Designing a nanobody against the protease Prp

The target is Prp, a ribosomal processing cysteine protease from Erysipelotrichia. The nanobody sits against a stretch of helix, the loop that follows and a neighbouring strand. Every structure and binding effect described here is predicted by computation, not measured.

Target sequence: MIKVTCEVKNSQIASLEIKGHAQSAEPGQDLVCSAVSAVTFGGLNALRNTQQNLNVEVQEGYVLITRSGEVESADEVVLTTILTQLETIARDYPKYVKILQKGKLKQ

Starting nanobody: QVQLVETGGGLVQPGGSLRLSCTASGFTVGDHVMTWYRQAPGKQRELVAVILGPRNNTNYTDSVRGRFTISRDNTKNMVYLQMNSLKPEDTAVYYCNVDGRSSWGQGTQVTVSS

Here is the predicted structure of the unmutated complex.
Amino acid sequence: MIKVTCEVKNSQIASLEIKGHAQSAEPGQDLVCSAVSAVTFGGLNALRNTQQNLNVEVQEGYVLITRSGEVESADEVVLTTILTQLETIARDYPKYVKILQKGKLKQ
Amino acid sequence: QVQLVETGGGLVQPGGSLRLSCTASGFTVGDHVMTWYRQAPGKQRELVAVILGPRNNTNYTDSVRGRFTISRDNTKNMVYLQMNSLKPEDTAVYYCNVDGRSSWGQGTQVTVSS
Repeated sequence: MIKVTCEVKNSQIASLEIKGHAQSAEPGQDLVCSAVSAVTFGGLNALRNTQQNLNVEVQEGYVLITRSGEVESADEVVLTTILTQLETIARDYPKYVKILQKGKLKQ
Repeated sequence: QVQLVETGGGLVQPGGSLRLSCTASGFTVGDHVMTWYRQAPGKQRELVAVILGPRNNTNYTDSVRGRFTISRDNTKNMVYLQMNSLKPEDTAVYYCNVDGRSSWGQGTQVTVSS
């Protein structure tokens, strides 16, 4: 089971946690794990500035992105794109991906 | 066919310096999230440093910030960890990793003797 937890404050992503995407136990699960990994690490590699108000933790099958202030507008788009793509995967594969979102994004 | 080989560890006195190297094959280090981890005896493997993105964004665990520098050389397909002002608490086996994958190399031992 891949678990995604998103916290939203002031209509902005405050944290995004993705875990369980390194497992490859059953047919279909390994495909979904690969899709989640591609979305997650492709997004991380698109971030332009993680030196100030974004912190990125990466461990085996675990990613945590946390925000402590204002970020570049391009990075706002990257964060929302990661979440949107993960939501799309979760709708298609609810057996393998669960998303918990706390708070609401505008638009 | 993805392989990561860590080298450059050794025995060093407190305050000394070492440069670790991670040689990658099967992929291009510049296109991935590359990390250094370390594991001291009896402890969990912990993050040390990460390098990612087209601008080589870096981040560090608090205990090494200002002393360690992660970098990479895409032409040699290598990732480096420059370790300065070494302390006994830096003693560990150091590992590099790609994209948080569950496969690990042998690591390289760093020993800082007091």

Residues are numbered sequentially along each chain, not by an antibody scheme. Each candidate is built on the best design so far and compared with it.

Q: The nanobody's Val33, in CDR1, rests against the target's Phe41, Leu44 and Asn45. Its Arg55, in CDR2, lies against the target's like-charged Arg48 and forms a salt bridge with Glu72. What do V33I and R55G do together?

A: Predicted binding is greatly reduced, and no reliable complex emerges. Crowding at 33 or the lost salt bridge could be responsible, but the two cannot be separated.

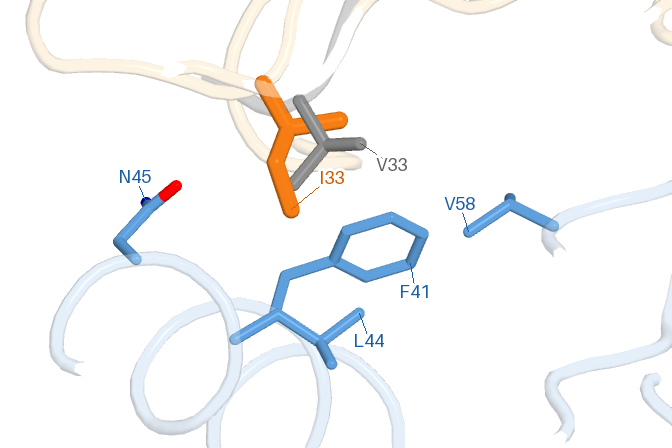
V33I beside the target's Phe41, Leu44, Asn45 and Val58, with the old side chain gray, the new one orange and target residues blue. Only one of the repeated predictions is pictured each time, with dashes for its possible hydrogen bonds; the text counts only contacts that most of the models share.

Q: Gly100, in CDR3, only grazes the target's Phe41, Glu60 and Gly61. How does G100L fare?

A: It is predicted to be strongly deleterious, leaving the nanobody's placement uncertain. Leucine may be too large for the space.

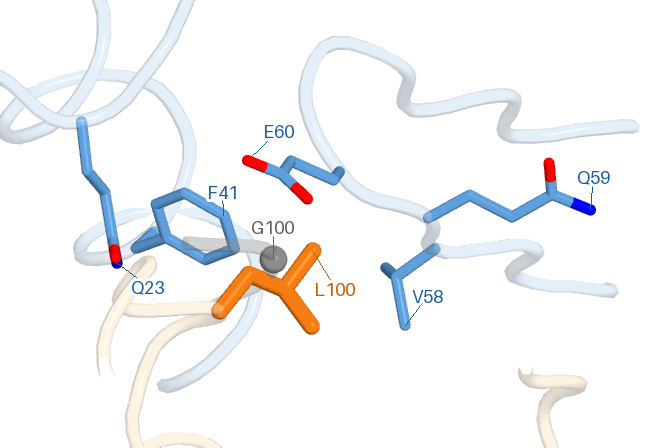
G100L with the target's Phe41, Val58, Gln59 and Glu60.

Q: What about G100A at the same lightly touching glycine?

A: The modelled interface improves, and this becomes the best design so far. Ala100 packs against the target's Phe41. A methyl group seems to fit where leucine does not, and may also steady the loop.

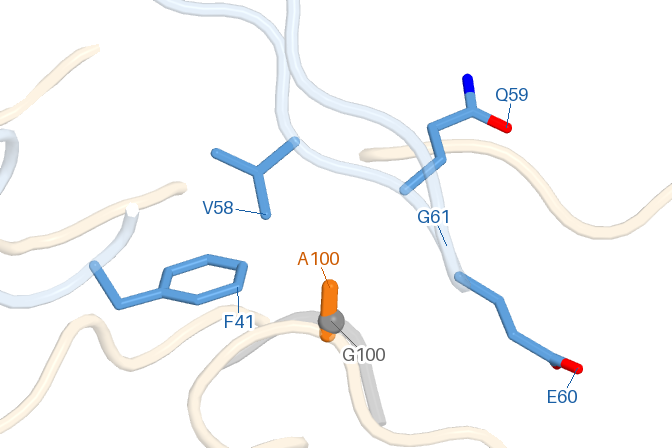
G100A with the target's Phe41, Val58, Gln59, Glu60 and Gly61.

Q: Gly53, in CDR2, makes a backbone hydrogen bond to the target's Asn45. What follows from G53E?

A: The candidate ranks far worse and has no dependable pose. With the backbone so near the helix, there is probably little room for a long, charged side chain.

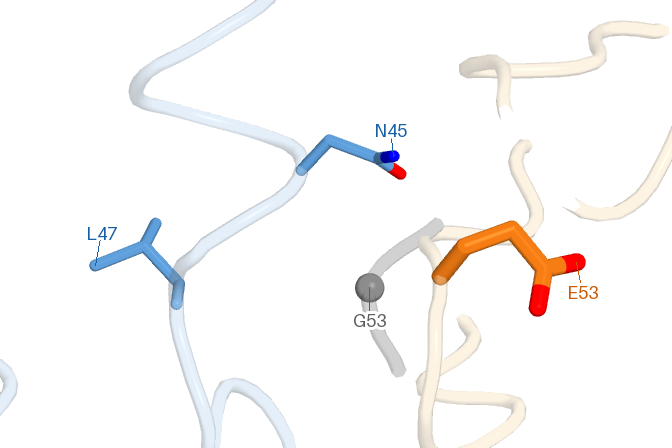
G53E with the target's Asn45 and Leu47.

Q: In CDR2, Leu52 now just brushes the target's Leu44, Asn45 and Thr50, while Arg55 still meets Arg48 and Glu72. What is the effect of L52F with R55H?

A: The pair is predicted to be beneficial and is carried forward. Phe52 contacts the target's Leu44, Leu47, Thr50 and Val56. His55 stays against Arg48, shedding both the charge repulsion and the salt bridge. The nanobody's Asn57 gains a hydrogen bond to the target's Thr50, while its Asn57, Thr58 and Trp104 each lose one elsewhere. Fuller hydrophobic packing may explain the gain, though this candidate alone cannot assign credit.

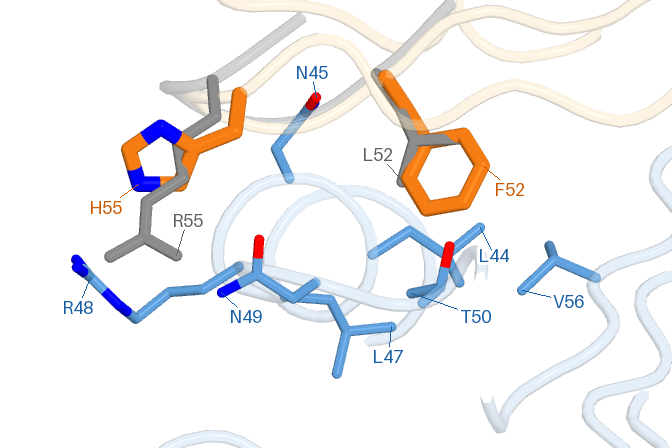
L52F and R55H with the target's Leu44, Leu47, Arg48, Thr50 and Val56.

Q: Phe52 spans the target's Leu44, Leu47, Thr50 and Val56. What happens with F52L, keeping His55?

A: The modelled interface deteriorates sharply. Leucine reaches only Leu44, and the nanobody's Asn57 loses its new bond to the target's Thr50. Its Thr58 and Trp104 recover their hydrogen bonds, apparently without compensating. This isolates Phe52 as important to the previous pair.

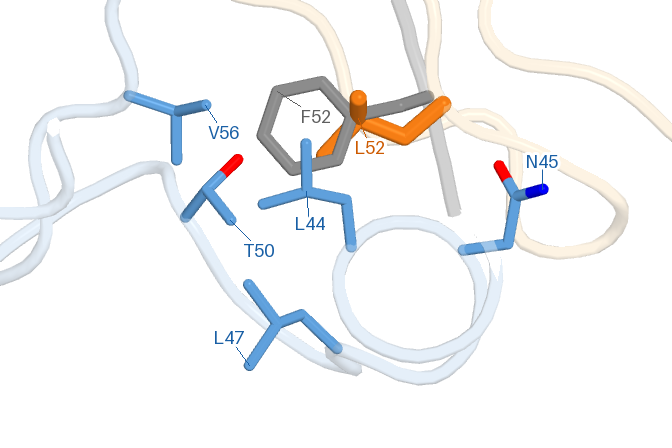
F52L with the target's Leu44, Leu47, Thr50 and Val56.

Q: And F52M, against those same four target residues?

A: Predicted binding is much reduced. Methionine keeps Leu44, Thr50 and Val56 but misses Leu47, and the bond from the nanobody's Asn57 to Thr50 again goes. A flexible chain may fill this patch less well than a flat ring.

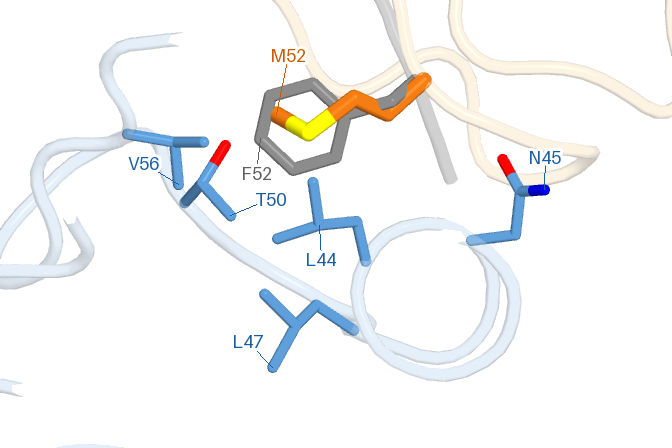
F52M with the target's Leu44, Leu47, Thr50 and Val56.

Q: How does F52I, a branched replacement for that ring, compare?

A: It ranks far worse. Isoleucine touches the target's Leu44 and Val56 but neither Leu47 nor Thr50, and new packing elsewhere does not make up the difference. Hydrophobicity alone seems insufficient.

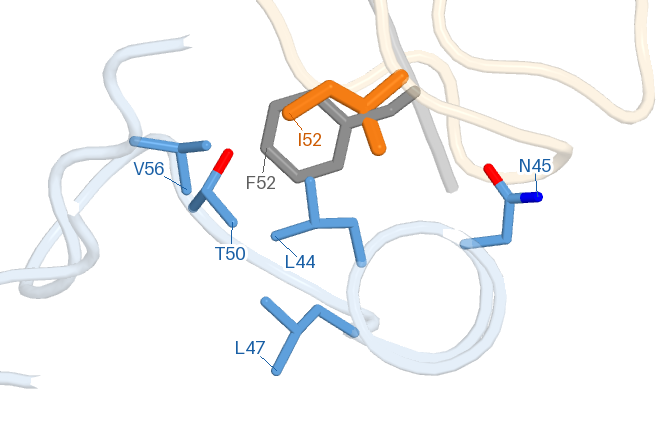
F52I with the target's Leu44, Leu47, Thr50 and Val56.

Q: Asn59, in CDR2, hydrogen-bonds to the target's Asn55 and the backbone of Val56, on the strand. What does N59R do?

A: It is predicted to be very harmful. Arginine bonds instead to the target's Thr50 and the backbone of Leu54, and the nanobody's Phe52 loses touch with Leu44. The short amide probably matches the strand better than this long side chain can.

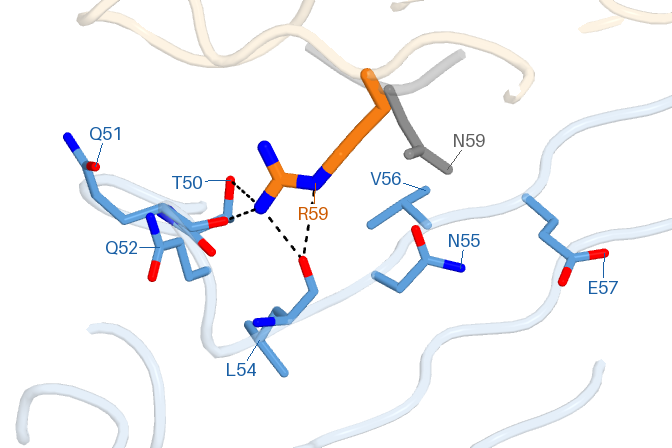
N59R with the target's Thr50, Leu54, Asn55 and Val56.

Q: Asp99, in CDR3, lies against the target's Phe41. What comes of D99E?

A: Predicted binding is improved, making this the best design so far. Glu99 keeps the Phe41 contact and adds a hydrogen bond to the target's Asn45, as does the backbone of the nanobody's Val33. The extra methylene probably supplies the reach. The gain comes although Phe52 slips off the target's Leu44 and Ala100 off its Phe41.

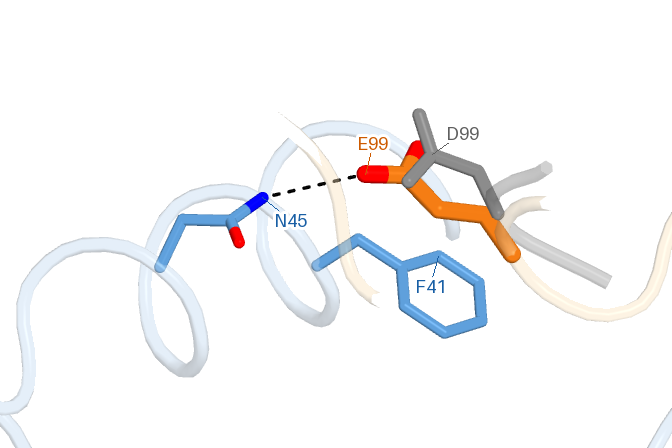
D99E with the target's Phe41 and Asn45.

Q: Asn57, in CDR2, hydrogen-bonds to the target's backbone at Leu47 and Thr50, and also bonds to and packs against Thr50 itself. How does N57H perform?

A: The substitution is predicted to be highly deleterious. Histidine keeps a bond to Thr50 and lies along the target's Arg48, Asn49 and Thr50, but trades both backbone bonds for one to Arg48. The amide's paired donor and acceptor seem better suited to this loop.

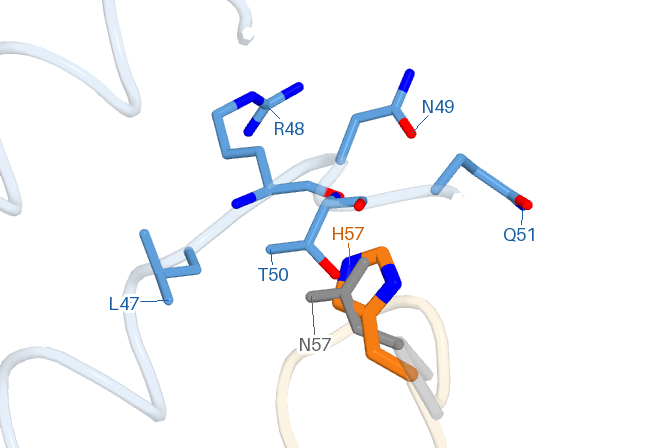
N57H with the target's Leu47, Arg48, Asn49 and Thr50.

Q: Phe52 now rests on the target's Leu47, Thr50 and Val56. What does F52Y change?

A: Predicted binding is essentially unchanged, and phenylalanine stays. Tyrosine packs against the target's Leu44, Leu47 and Val56 and hydrogen-bonds to Thr50. The ring seems to be what counts, with the added bond bringing no clear benefit.

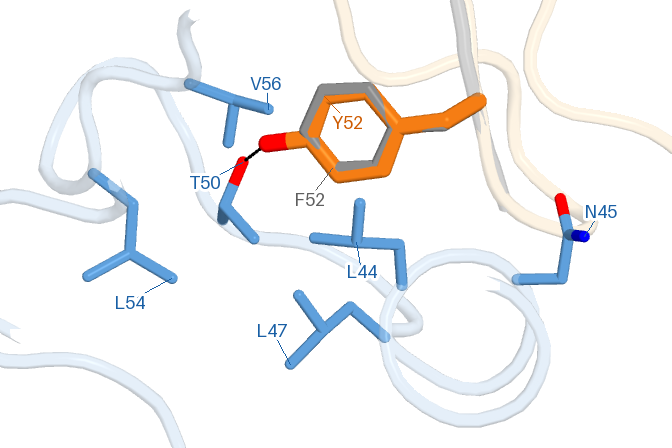
F52Y with the target's Leu44, Leu47, Thr50 and Val56.

Q: What if F52R replaces the ring on that three-residue patch?

A: The modelled interface deteriorates badly. Arginine bonds to the target's backbone at Leu44 and Leu47 but packs only against Leu44. The nanobody's Asn57 loses both its bonds to the target's backbone, and its Val33 loses the bond to Asn45. A charged chain probably suits this largely nonpolar patch poorly.

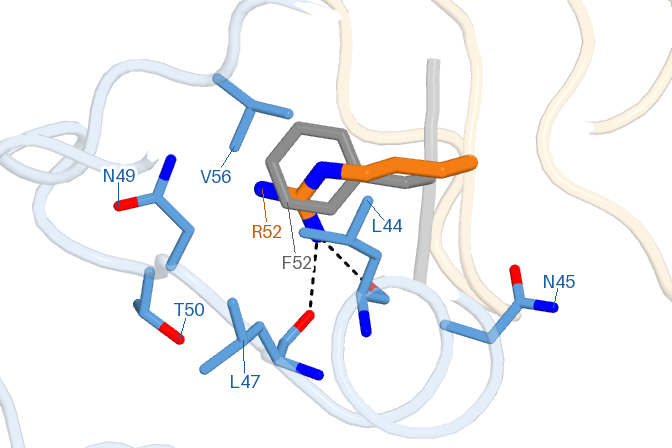
F52R with the target's Leu44, Leu47, Thr50 and Val56.

Q: The nanobody's Val33 touches the target's Phe41 and Leu44, its Glu99 touches Phe41, and both hydrogen-bond to Asn45. What do V33H and E99V do together?

A: They rank far worse, with no trustworthy pose. Histidine may crowd the helix, and valine cannot make glutamate's side-chain bond, but neither substitution can be singled out.

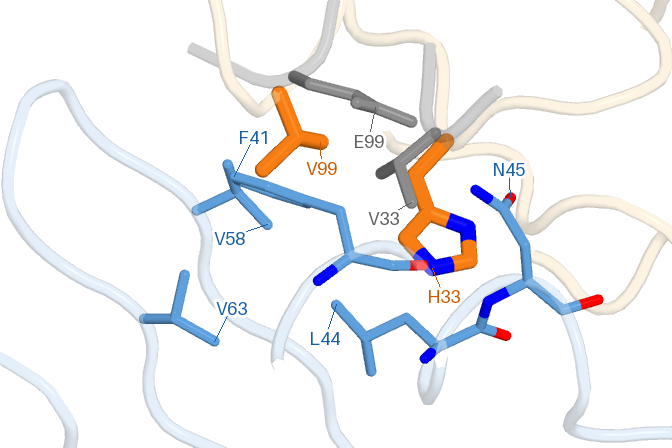
V33H and E99V laid onto the earlier design's pose, with the target's Phe41, Leu44, Asn45 and Val58.

Q: With Glu99 present and Phe52 on the target's Leu47, Thr50 and Val56, how does F52L fare?

A: Once more, predicted binding is greatly reduced. Leucine touches only Thr50. The nanobody's Asn57 loses a bond to the target's Thr50, and its Glu99 loses the one to Asn45, suggesting that the ring helps position other contacts.

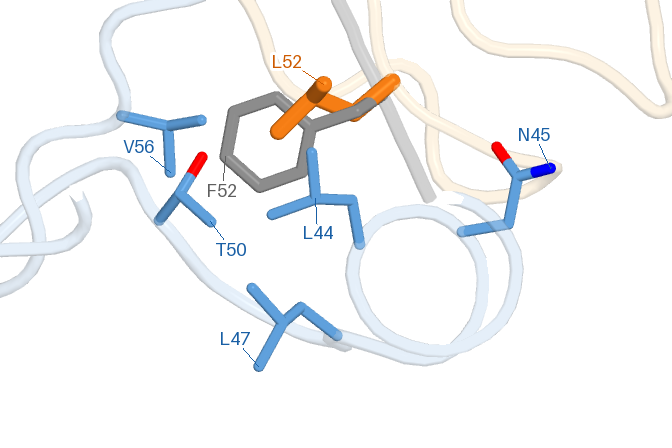
F52L with the target's Leu44, Leu47, Thr50 and Val56.

Q: What about F52H, a smaller, polar ring for the same patch?

A: It is predicted to be roughly neutral, so Phe52 is kept. Histidine packs against the target's Leu47 and bonds to the backbone of Leu44. Every tolerated residue at 52 is aromatic and packs against Leu47, which may be the essential feature.

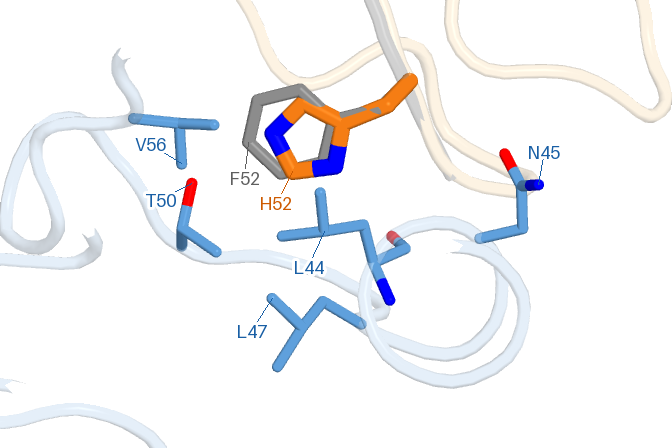
F52H with the target's Leu44, Leu47, Thr50 and Val56.

The best design overall carries L52F, R55H, D99E and G100A. It ranks far better than the start, and its interface is predicted with confidence.

Final nanobody: QVQLVETGGGLVQPGGSLRLSCTASGFTVGDHVMTWYRQAPGKQRELVAVIFGPHNNTNYTDSVRGRFTISRDNTKNMVYLQMNSLKPEDTAVYYCNVEARSSWGQGTQVTVSS

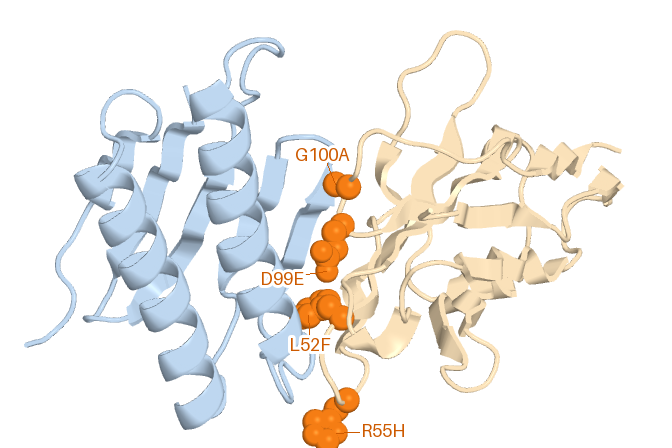
The final complex, with the target pale blue, the nanobody pale orange and side chains that differ from the start as orange spheres.

Against this target, the predictions favor an aromatic ring at nanobody position 52, lying on the target's Leu47. Phenylalanine, tyrosine and histidine all serve, whereas leucine, isoleucine, methionine and arginine do not. They favor short amides at 57 and 59, which bond to the backbone of the target's loop and strand, over histidine at 57 or arginine at 59.

Beside the target's Phe41 and Asn45, the predictions favor glutamate at 99, long enough to reach both, and small residues nearby: alanine rather than leucine at 100, and glycine rather than glutamate at 53. Valine at 33 and histidine at 55 belong to the best design, but neither position is varied alone. The nanobody's Asp31, Thr35, Tyr37 and Pro54 complete the modelled interface and remain untested.